Biochemist: The target is a DUF6950 family protein from Enterobacteriaceae, possibly a single domain of it: MMDHNAVVQICQDALDNPFKQGTNDCNVVVLKLVDLLTGSNWYSQCRFKTLKGGLKQLKELGVETTFELIQDRLEAVTHPIDGDIWLDPADAHTMCIVISGRLLGVNTEHTEFKLVPKRKDGTYYRIRK

The starting binder is an antibody Fv: VH: EVQLEESGGGLVTPGGSLRLSCAASGYTPELARDSWVRQTPEKRLEWVAFIISSGSKKSYPDTVKGRFTISRDDAKNTLYLQMSSLQSEDTAMYYCTRLNTDPFDYWGRGTTLTVSS VL: QAVVTQESALTTSPGETVTLTCRSSTGAVTDDDLVNWVQEKPDHLFTGLIGADNKRYAGVPVRFSGSLIGGKAALTITGAQTEDEAIYFCALQFTRVEVFGGGTKLTVL

Backbone model:
């Protein structure tokens, strides 16, 4: 396992700043986590400034979702730990990082991140290099 | 800055197999969509495969599905097209392409495949 | 099994504005579609011109622009130059499928 303090810092930065599509949303935060854990620099290469623009960039690259973009580096797990990713079965665009036994999720108003209980549905993934 | 150079083309009899290579210069790992595109003798362009650099997502049109396989060797920064069960209609100039996020759309100079008895 | 259709040939003169079109058999081309434009010059020299959201690829001259006109994708060359004589292909990109048009031979006299 990687640098746990760095994982916590990514999650804390998301919590400390307002939710904003393209700069502080679940796709951006997950890409930062992937970069940390794999040594990539994909976050800086993605231009997710708007939802529509981000979806078009994904389609141009040949994928529909950020999950599909990173999927080759994911391994499904049954016992999630900090730094794992939950994929929402109801919305393929929604991913949440596992941290402190909870999920880094977004409030209903889409104005801030908050920690919410882990879900029994959906699938949890570990990022592998 | 990125240059693409195809190789491995040649003359093959029907039913034969061949692997094309595409050497890429420049920075890797680059987030990109890599593709093989062919130009037929009639000058039509046909997409034949793509792969994204982030993973093993691959796609093929029905005309080559099951016969062609795209792959990458990231350590060598090289894209491959493994072709089998070749038919005369596969005769074409084959190009590799790379579309990155800047964006640039790079094309190689192509390599010729001729399938003939 | 979409078919993408382009003009087979067009002629223009240096300094003129010319528009090439690209239509889909599946319906009108909209801003939700991904359209690419590629130029082929002699000795198999292919250059990508225009990509998603009608964005010019880096290094492409500003005289090339993409747009949507009357349910078709369009490539406009404003102030055509003699070196723009080439074959121009459009492609419609679906998530995992790409279909090229037949190409337009542009002659600049």
């Amino acid at each position: 396992m990687m640098d746990h303090n760095a994982v916590v810092q990514i999650c804390q930065d998301a919590l400390d700043n307002p939710f904003k599509q393209g700069t502080n949303d679940c796709n951006v935060v997950v890409l930062k986590l992937v970069d940390l854990l794999t040594g990539s620099n994909w976050y800086s290469q993605c231009r997710f400034k708007t939802l529509k623009g981000g979806l078009k960039q994904l389609k141009e690259l040949g994928v529909e979702t950020t999950f599909e973009l990173i999927q080759d580096r994911l391994e499904a797990v049954t016992h999630p730990i900090d730094g794992d990713i939950w994929l929402d079965p109801a919305d393929a665009h929604t991913m949440c990082i596992v941290i402190s036994g909870r999920l880094l999720g977004v409030n209903t108003e889409h104005t801030e991140f908050k920690l919410v209980p882990k879900r029994k549905d959906g699938t949890y993934y570990r990022i592998r290099k | 800055e990125v240059q693409l150079e195809e190789s491995g083309g040649g003359l093959v009899t029907p039913g034969g197999s061949l692997r094309l290579s595409c050497a890429a210069s420049g920075y890797t790992p680059e987030l990109a969509r890599d593709s093989w595109v062919r130009q037929t003798p009639e000058k039509r362009l046909e997409w034949v495969a793509f792969i994204i650099s982030s993973g093993s997502k691959k796609s093929y049109p029905d005309t080559v599905k099951g016969r062609f396989t795209i792959s990458r060797d990231d350590a060598k920064n090289t894209l491959y097209l493994q072709m089998s069960s070749l038919q005369s209609e596969d005769t074409a100039m084959y190009y590799c392409t790379r579309l990155n996020t800047d964006p640039f759309d790079y094309w190689g100079r192509g390599t010729t495949l001729t399938v003939s008895s | 099994q979409a078919v993408v259709t382009q003009e087979s040939a067009l002629t223009t003169s240096p300094g003129e504005t010319v528009t090439l079109t690209c239509r889909s058999s599946t319906g009108a081309v909209t801003d939700d579609d991904l359209v690419n434009w590629v130029q082929e010059k002699p000795d198999h020299l292919f250059t990508g011109l225009i990509g998603a959201d009608n964005k010019r690829y880096a290094g492409v001259p500003v005289r090339f622009s993409g747009s949507l006109i009357g349910g078709k994708a369009a490539l406009t060359i404003t102030g055509a130059q003699t070196e723009d004589e080439a074959i121009y292909f459009c492609a419609l990109q679906f998530t995992r499928v790409e279909v090229f048009g037949g190409g337009t031979k542009l002659t600049v006299l």

Where do they meet?

Structural biologist: On a mostly helical surface that includes target residues W42, Q45, K52, K56, K59 to L61 and E68, with loops at G62 to E64 and D72 to R73. All the structures and binding effects we discuss are predicted, not measured. Antibody residues carry HC or LC for heavy or light chain, and unprefixed residues are the target's. Numbering runs sequentially along each chain.

Biochemist: Take HC S54G/G55T, in CDR-H2. The serine rests against W42, and the glycine grazes D72. What happens?

Structural biologist: Predicted binding is stronger, so this mutant becomes the reference, the design that later mutants build on and are compared with. HC T55 takes over the packing against W42, while HC G54 only brushes W42 and R73. LC T95 gains contact with G62 and V63, though LC A52 and LC Q93 lose hydrogen bonds to E60 and K59, respectively. Threonine's methyl group may suit the indole ring, but neither mutation can take sole credit.

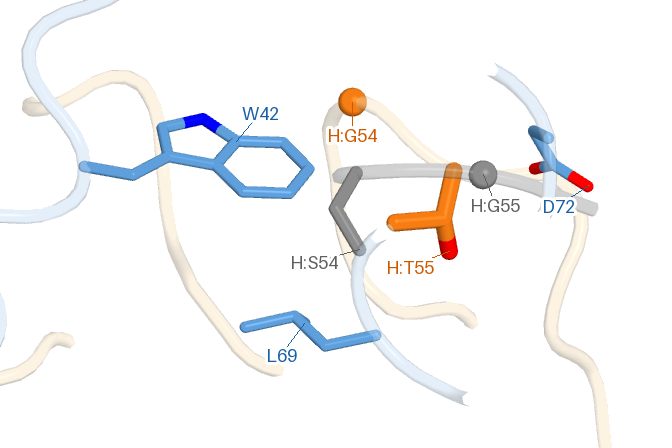
HC S54G/G55T near W42, L69 and D72, with old side chains gray, new ones orange and target residues blue. In every panel, a dashed line is a polar contact in that particular model; the discussion ignores those that don't recur across predictions.

Biochemist: HC R33, in CDR-H1, hydrogen-bonds to the E60 backbone and lies against L61. What about HC R33W?

Structural biologist: Predicted binding is much weaker, and the antibody cannot be placed reliably. A rigid indole probably cannot reproduce arginine's flexible reach to that backbone.

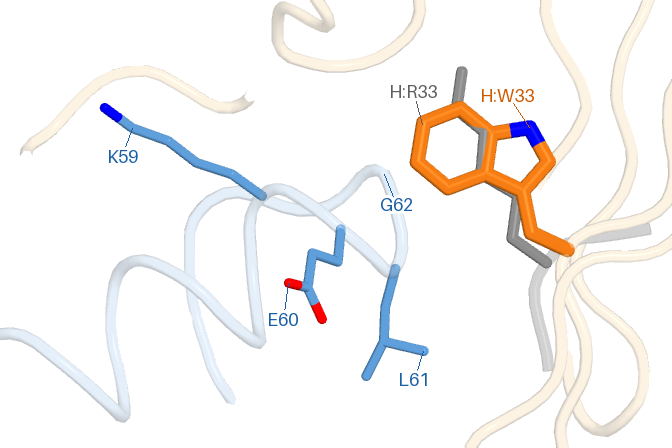
HC R33W beside K59, E60, L61 and G62.

Biochemist: And HC G54T, where the glycine skims W42 and R73?

Structural biologist: That gives far weaker predicted binding. The threonine's backbone hydrogen-bonds to R73, but HC K57 loses its bond to Q71 and LC T95 leaves G62. A branched side chain may distort this turn.

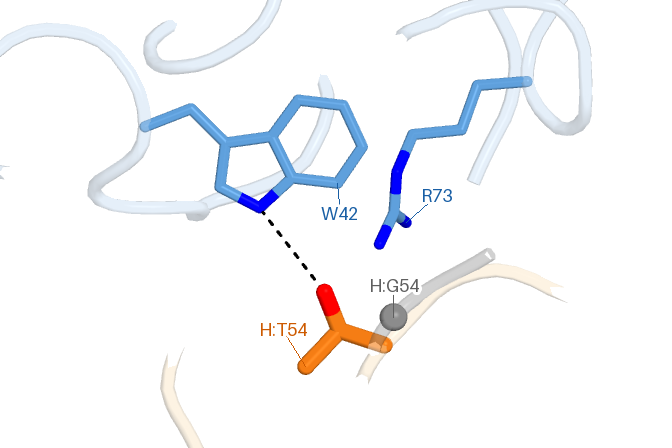
HC G54T with W42 and R73.

Biochemist: How does HC L31Y/LC Q93H fare? The CDR-H1 leucine contacts W42 and L61, and its backbone bonds to Q45. The CDR-L3 glutamine touches E60 and bonds to its backbone.

Structural biologist: Binding is predicted to be much weaker. No dependable arrangement emerges to show new contacts. Tyrosine may be too bulky for the leucine's niche, or histidine may miss the backbone bond.

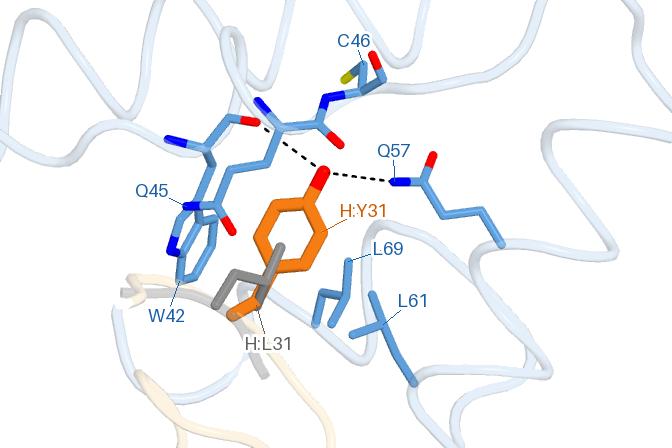
HC L31Y among W42, Q45, L61 and L69.

Biochemist: Consider HC K57V/LC T95V. The CDR-H2 lysine lies along E68 and hydrogen-bonds to Q71. The CDR-L3 threonine covers G62 to E64 and bonds to E64.

Structural biologist: Predicted binding weakens sharply. Both valines touch V63, and LC V95 also meets K59 and E64. HC R33 gains a bond to the K59 backbone, while HC T101 loses its bond to Q45's. Valine side chains cannot hydrogen-bond, which may explain the result, though the two effects are entangled.

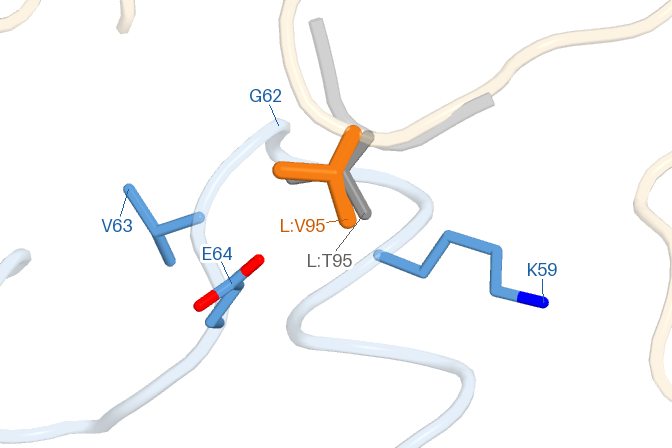
LC T95V with K59, G62, V63 and E64.

Biochemist: HC R33Y/LC Q93Y replaces two residues that bond to the E60 backbone. What follows?

Structural biologist: Far weaker predicted binding, with no trustworthy model of the complex. Two aromatic rings may crowd a spot that slimmer polar side chains can reach.

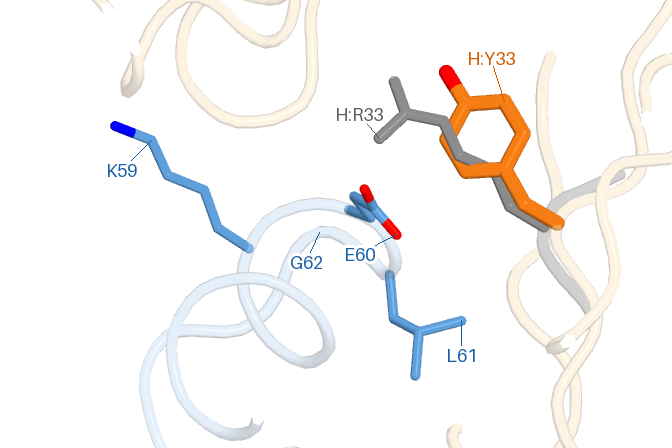
HC R33Y next to K59 through G62.

Biochemist: What of HC P29T/F50G? The proline just reaches Q45, and the CDR-H2 phenylalanine sits on G62.

Structural biologist: Predicted binding is weaker. HC T29 brushes N41 and Q45, and HC G50 makes no lasting contact. HC R33 loses its E60 bond, despite added packing by HC L31 and HC I52. Removing the ring plausibly leaves a gap over G62, though losing proline's rigidity could also matter.

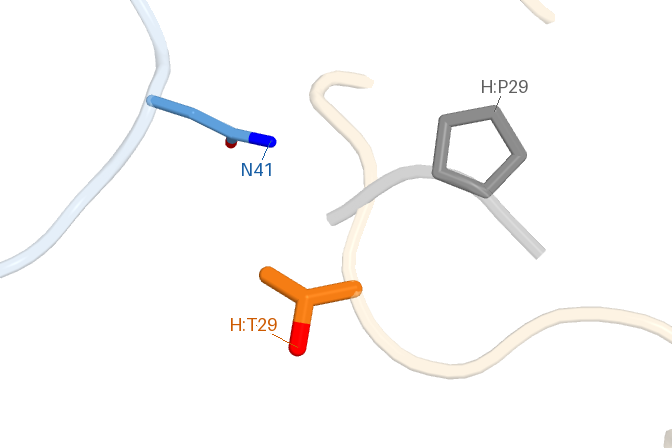
HC P29T near N41, with the old binder superimposed on the new pose.

Biochemist: In LC T95I/R96G, the threonine contacts the G62 to E64 loop and the arginine forms a salt bridge with E68. What is the result?

Structural biologist: This mutant is predicted to bind more weakly. LC I95 leans on K59 and E64 without a hydrogen bond, the salt bridge disappears, and HC K57 releases Q71. The lost polar contacts are a likely cause.

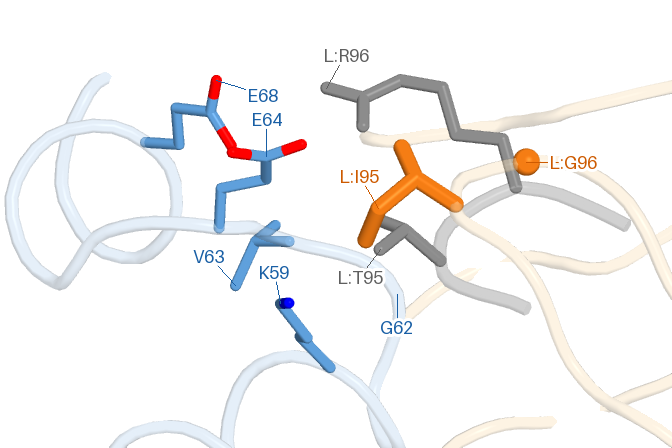
LC T95I/R96G with K59, E64 and E68.

Biochemist: And HC K57D alone, at the lysine that meets E68 and Q71?

Structural biologist: Predicted binding becomes much weaker, and the antibody's placement is uncertain. Aspartate is probably too short for Q71 and repelled by E68.

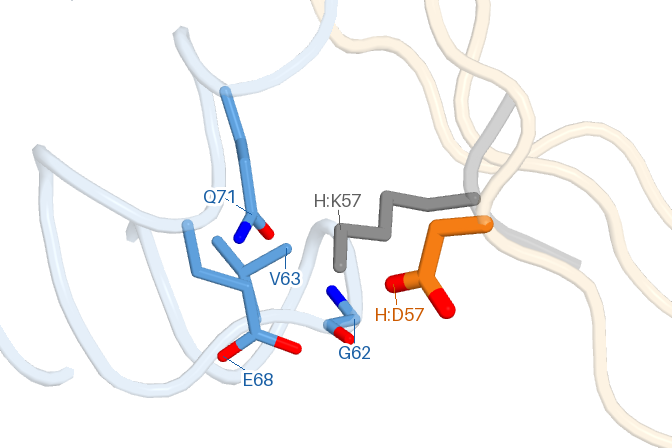
HC K57D near E68 and Q71, with the mutant superimposed on the earlier design's pose.

Biochemist: How about HC E30F/I52T? The glutamate touches S40 and W42, bonds to the N41 backbone, and bonds through its own backbone to Q45. The isoleucine rests on L61 and G62.

Structural biologist: The prediction is weaker binding. HC F30 merely grazes Q45, while HC T52 touches L61 and bonds to its backbone. HC L31 and HC R33 gain contacts, but HC F50 leaves G62 and HC T55 leaves W42. Either mutation might shift how the heavy-chain loops sit.

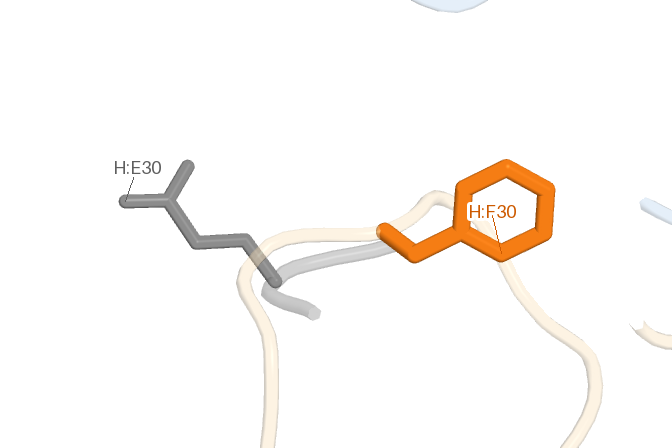
HC E30F, with the old binder superimposed on the new pose and no target residue near enough to draw.

Biochemist: What does LC T95S do, given the threonine's packing on G62 to E64 and its bond to E64?

Structural biologist: Predicted binding is essentially unchanged, so the reference keeps threonine. Serine retains the E64 bond without the packing, suggesting that the hydroxyl matters more than the methyl.

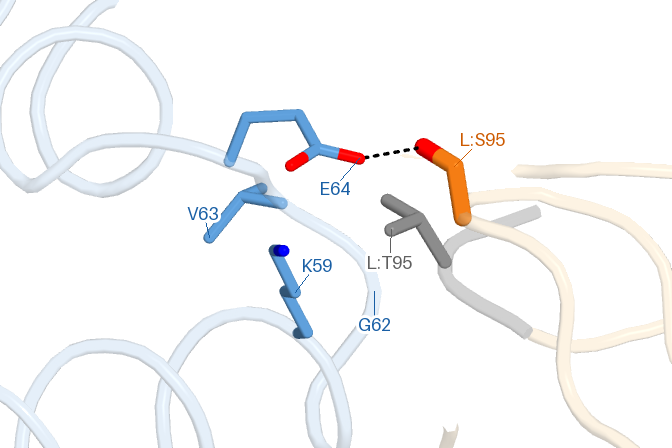
LC T95S beside G62, V63 and E64.

Biochemist: HC S56, in CDR-H2, hydrogen-bonds to D72 through both side chain and backbone. What about HC S56W?

Structural biologist: It weakens predicted binding. Tryptophan finds no stable contact, and HC K57 trades Q71 for V63. A small hydroxyl probably suits the D72 carboxylate better than a large ring.

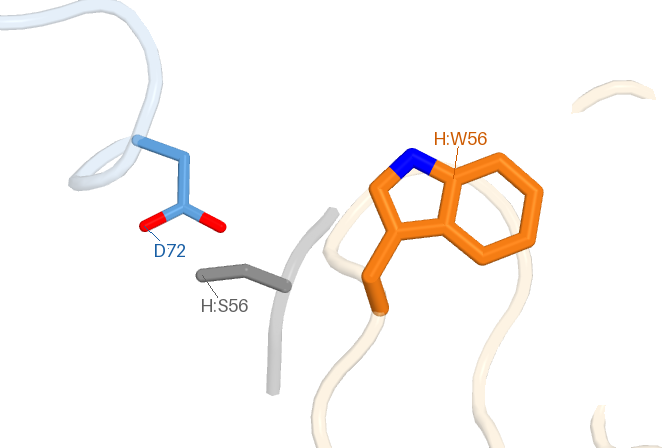
HC S56W with D72.

Biochemist: And HC S53D/G54S? The serine has no consistent target contact, and the glycine lightly touches W42 and R73.

Structural biologist: Predicted binding is far weaker, with no reliable geometry, so contacts cannot explain it. The starting design accommodates HC S54, which casts suspicion on the aspartate or the combination.

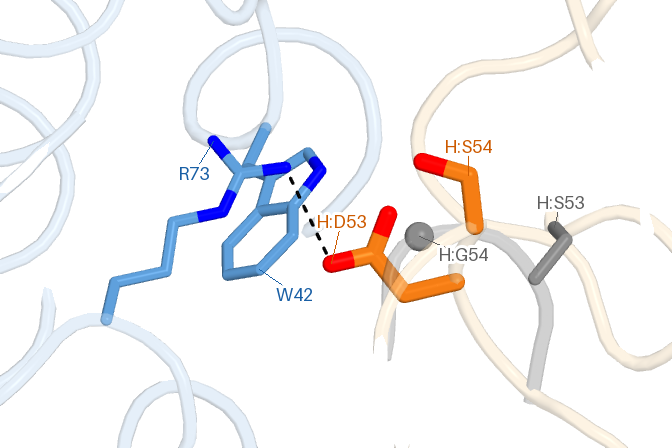
HC S53D/G54S near W42 and R73.

Biochemist: LC D53, in CDR-L2, forms a salt bridge with K56. How does LC D53Y do?

Structural biologist: Binding is predicted to be stronger, and this mutant becomes the reference. The salt bridge is gone and tyrosine only brushes K56, so the contacts do not explain the gain. An exposed salt bridge may be worth little, since water competes for both charges.

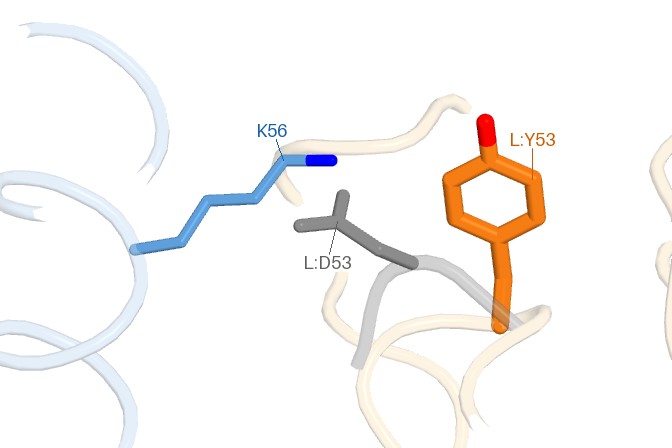
LC D53Y beside K56, with the old binder superimposed on the new pose.

Biochemist: What about HC P29G/I52L, where the proline grazes Q45 and the isoleucine lies on L61 and G62?

Structural biologist: Predicted binding stays about the same, and the reference stands. Glycine still grazes Q45, and leucine keeps L61 but not G62. A similar hydrophobic side chain seems sufficient there.

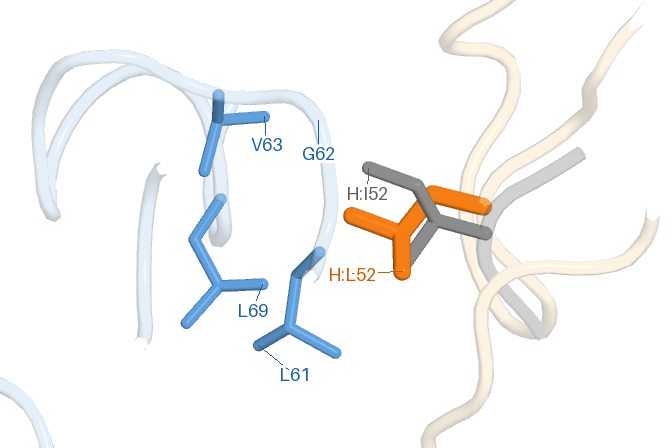
HC I52L among L61, G62, V63 and L69.

Biochemist: Which design comes out best?

Structural biologist: The one carrying HC S54G/G55T and LC D53Y. Its predicted binding is much stronger than the starting design's, with moderate confidence in the modelled interface: VH: EVQLEESGGGLVTPGGSLRLSCAASGYTPELARDSWVRQTPEKRLEWVAFIISGTSKKSYPDTVKGRFTISRDDAKNTLYLQMSSLQSEDTAMYYCTRLNTDPFDYWGRGTTLTVSS VL: QAVVTQESALTTSPGETVTLTCRSSTGAVTDDDLVNWVQEKPDHLFTGLIGAYNKRYAGVPVRFSGSLIGGKAALTITGAQTEDEAIYFCALQFTRVEVFGGGTKLTVL

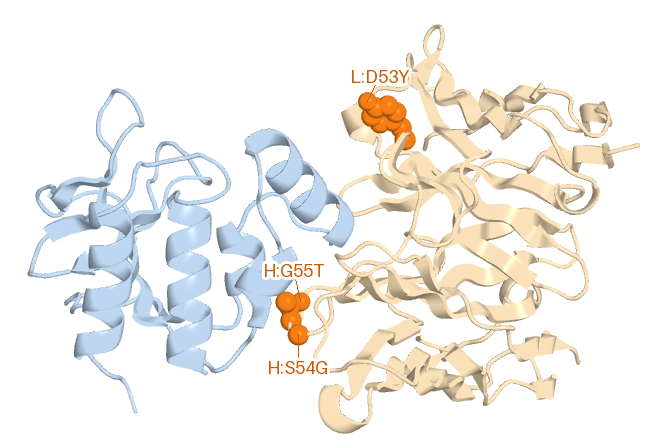
The final complex, with the target pale blue, the binder pale orange and side chains that differ from the start as orange spheres.

Biochemist: So what does this target want from a binder?

Structural biologist: The predictions favor nonpolar packing over W42, L61 and G62, supplied by aliphatic HC L31 and HC I52, aromatic HC F50 and compact HC T55, with glycine at HC 54. LC L34 covers K56, K59 and E60.

Around that, they favor well-placed polar groups: HC R33 and LC Q93 for the E60 backbone, HC T101 for the Q45 backbone, and small hydroxyls at HC 56 for D72 and LC 95 for E64. Long, positive HC K57 and LC R96 sit by E68, and acidic LC D31 pairs with K52. At LC 53, however, tyrosine is preferred to a salt-bridging aspartate.

They disfavor aromatics at HC 33, threonine at HC 54, tryptophan at HC 56 and negative charge at HC 57. Rings at HC 31 or LC 93, aspartate at HC 53, and glycine at HC 50 or LC 96 also look risky, though that evidence comes only from paired mutations.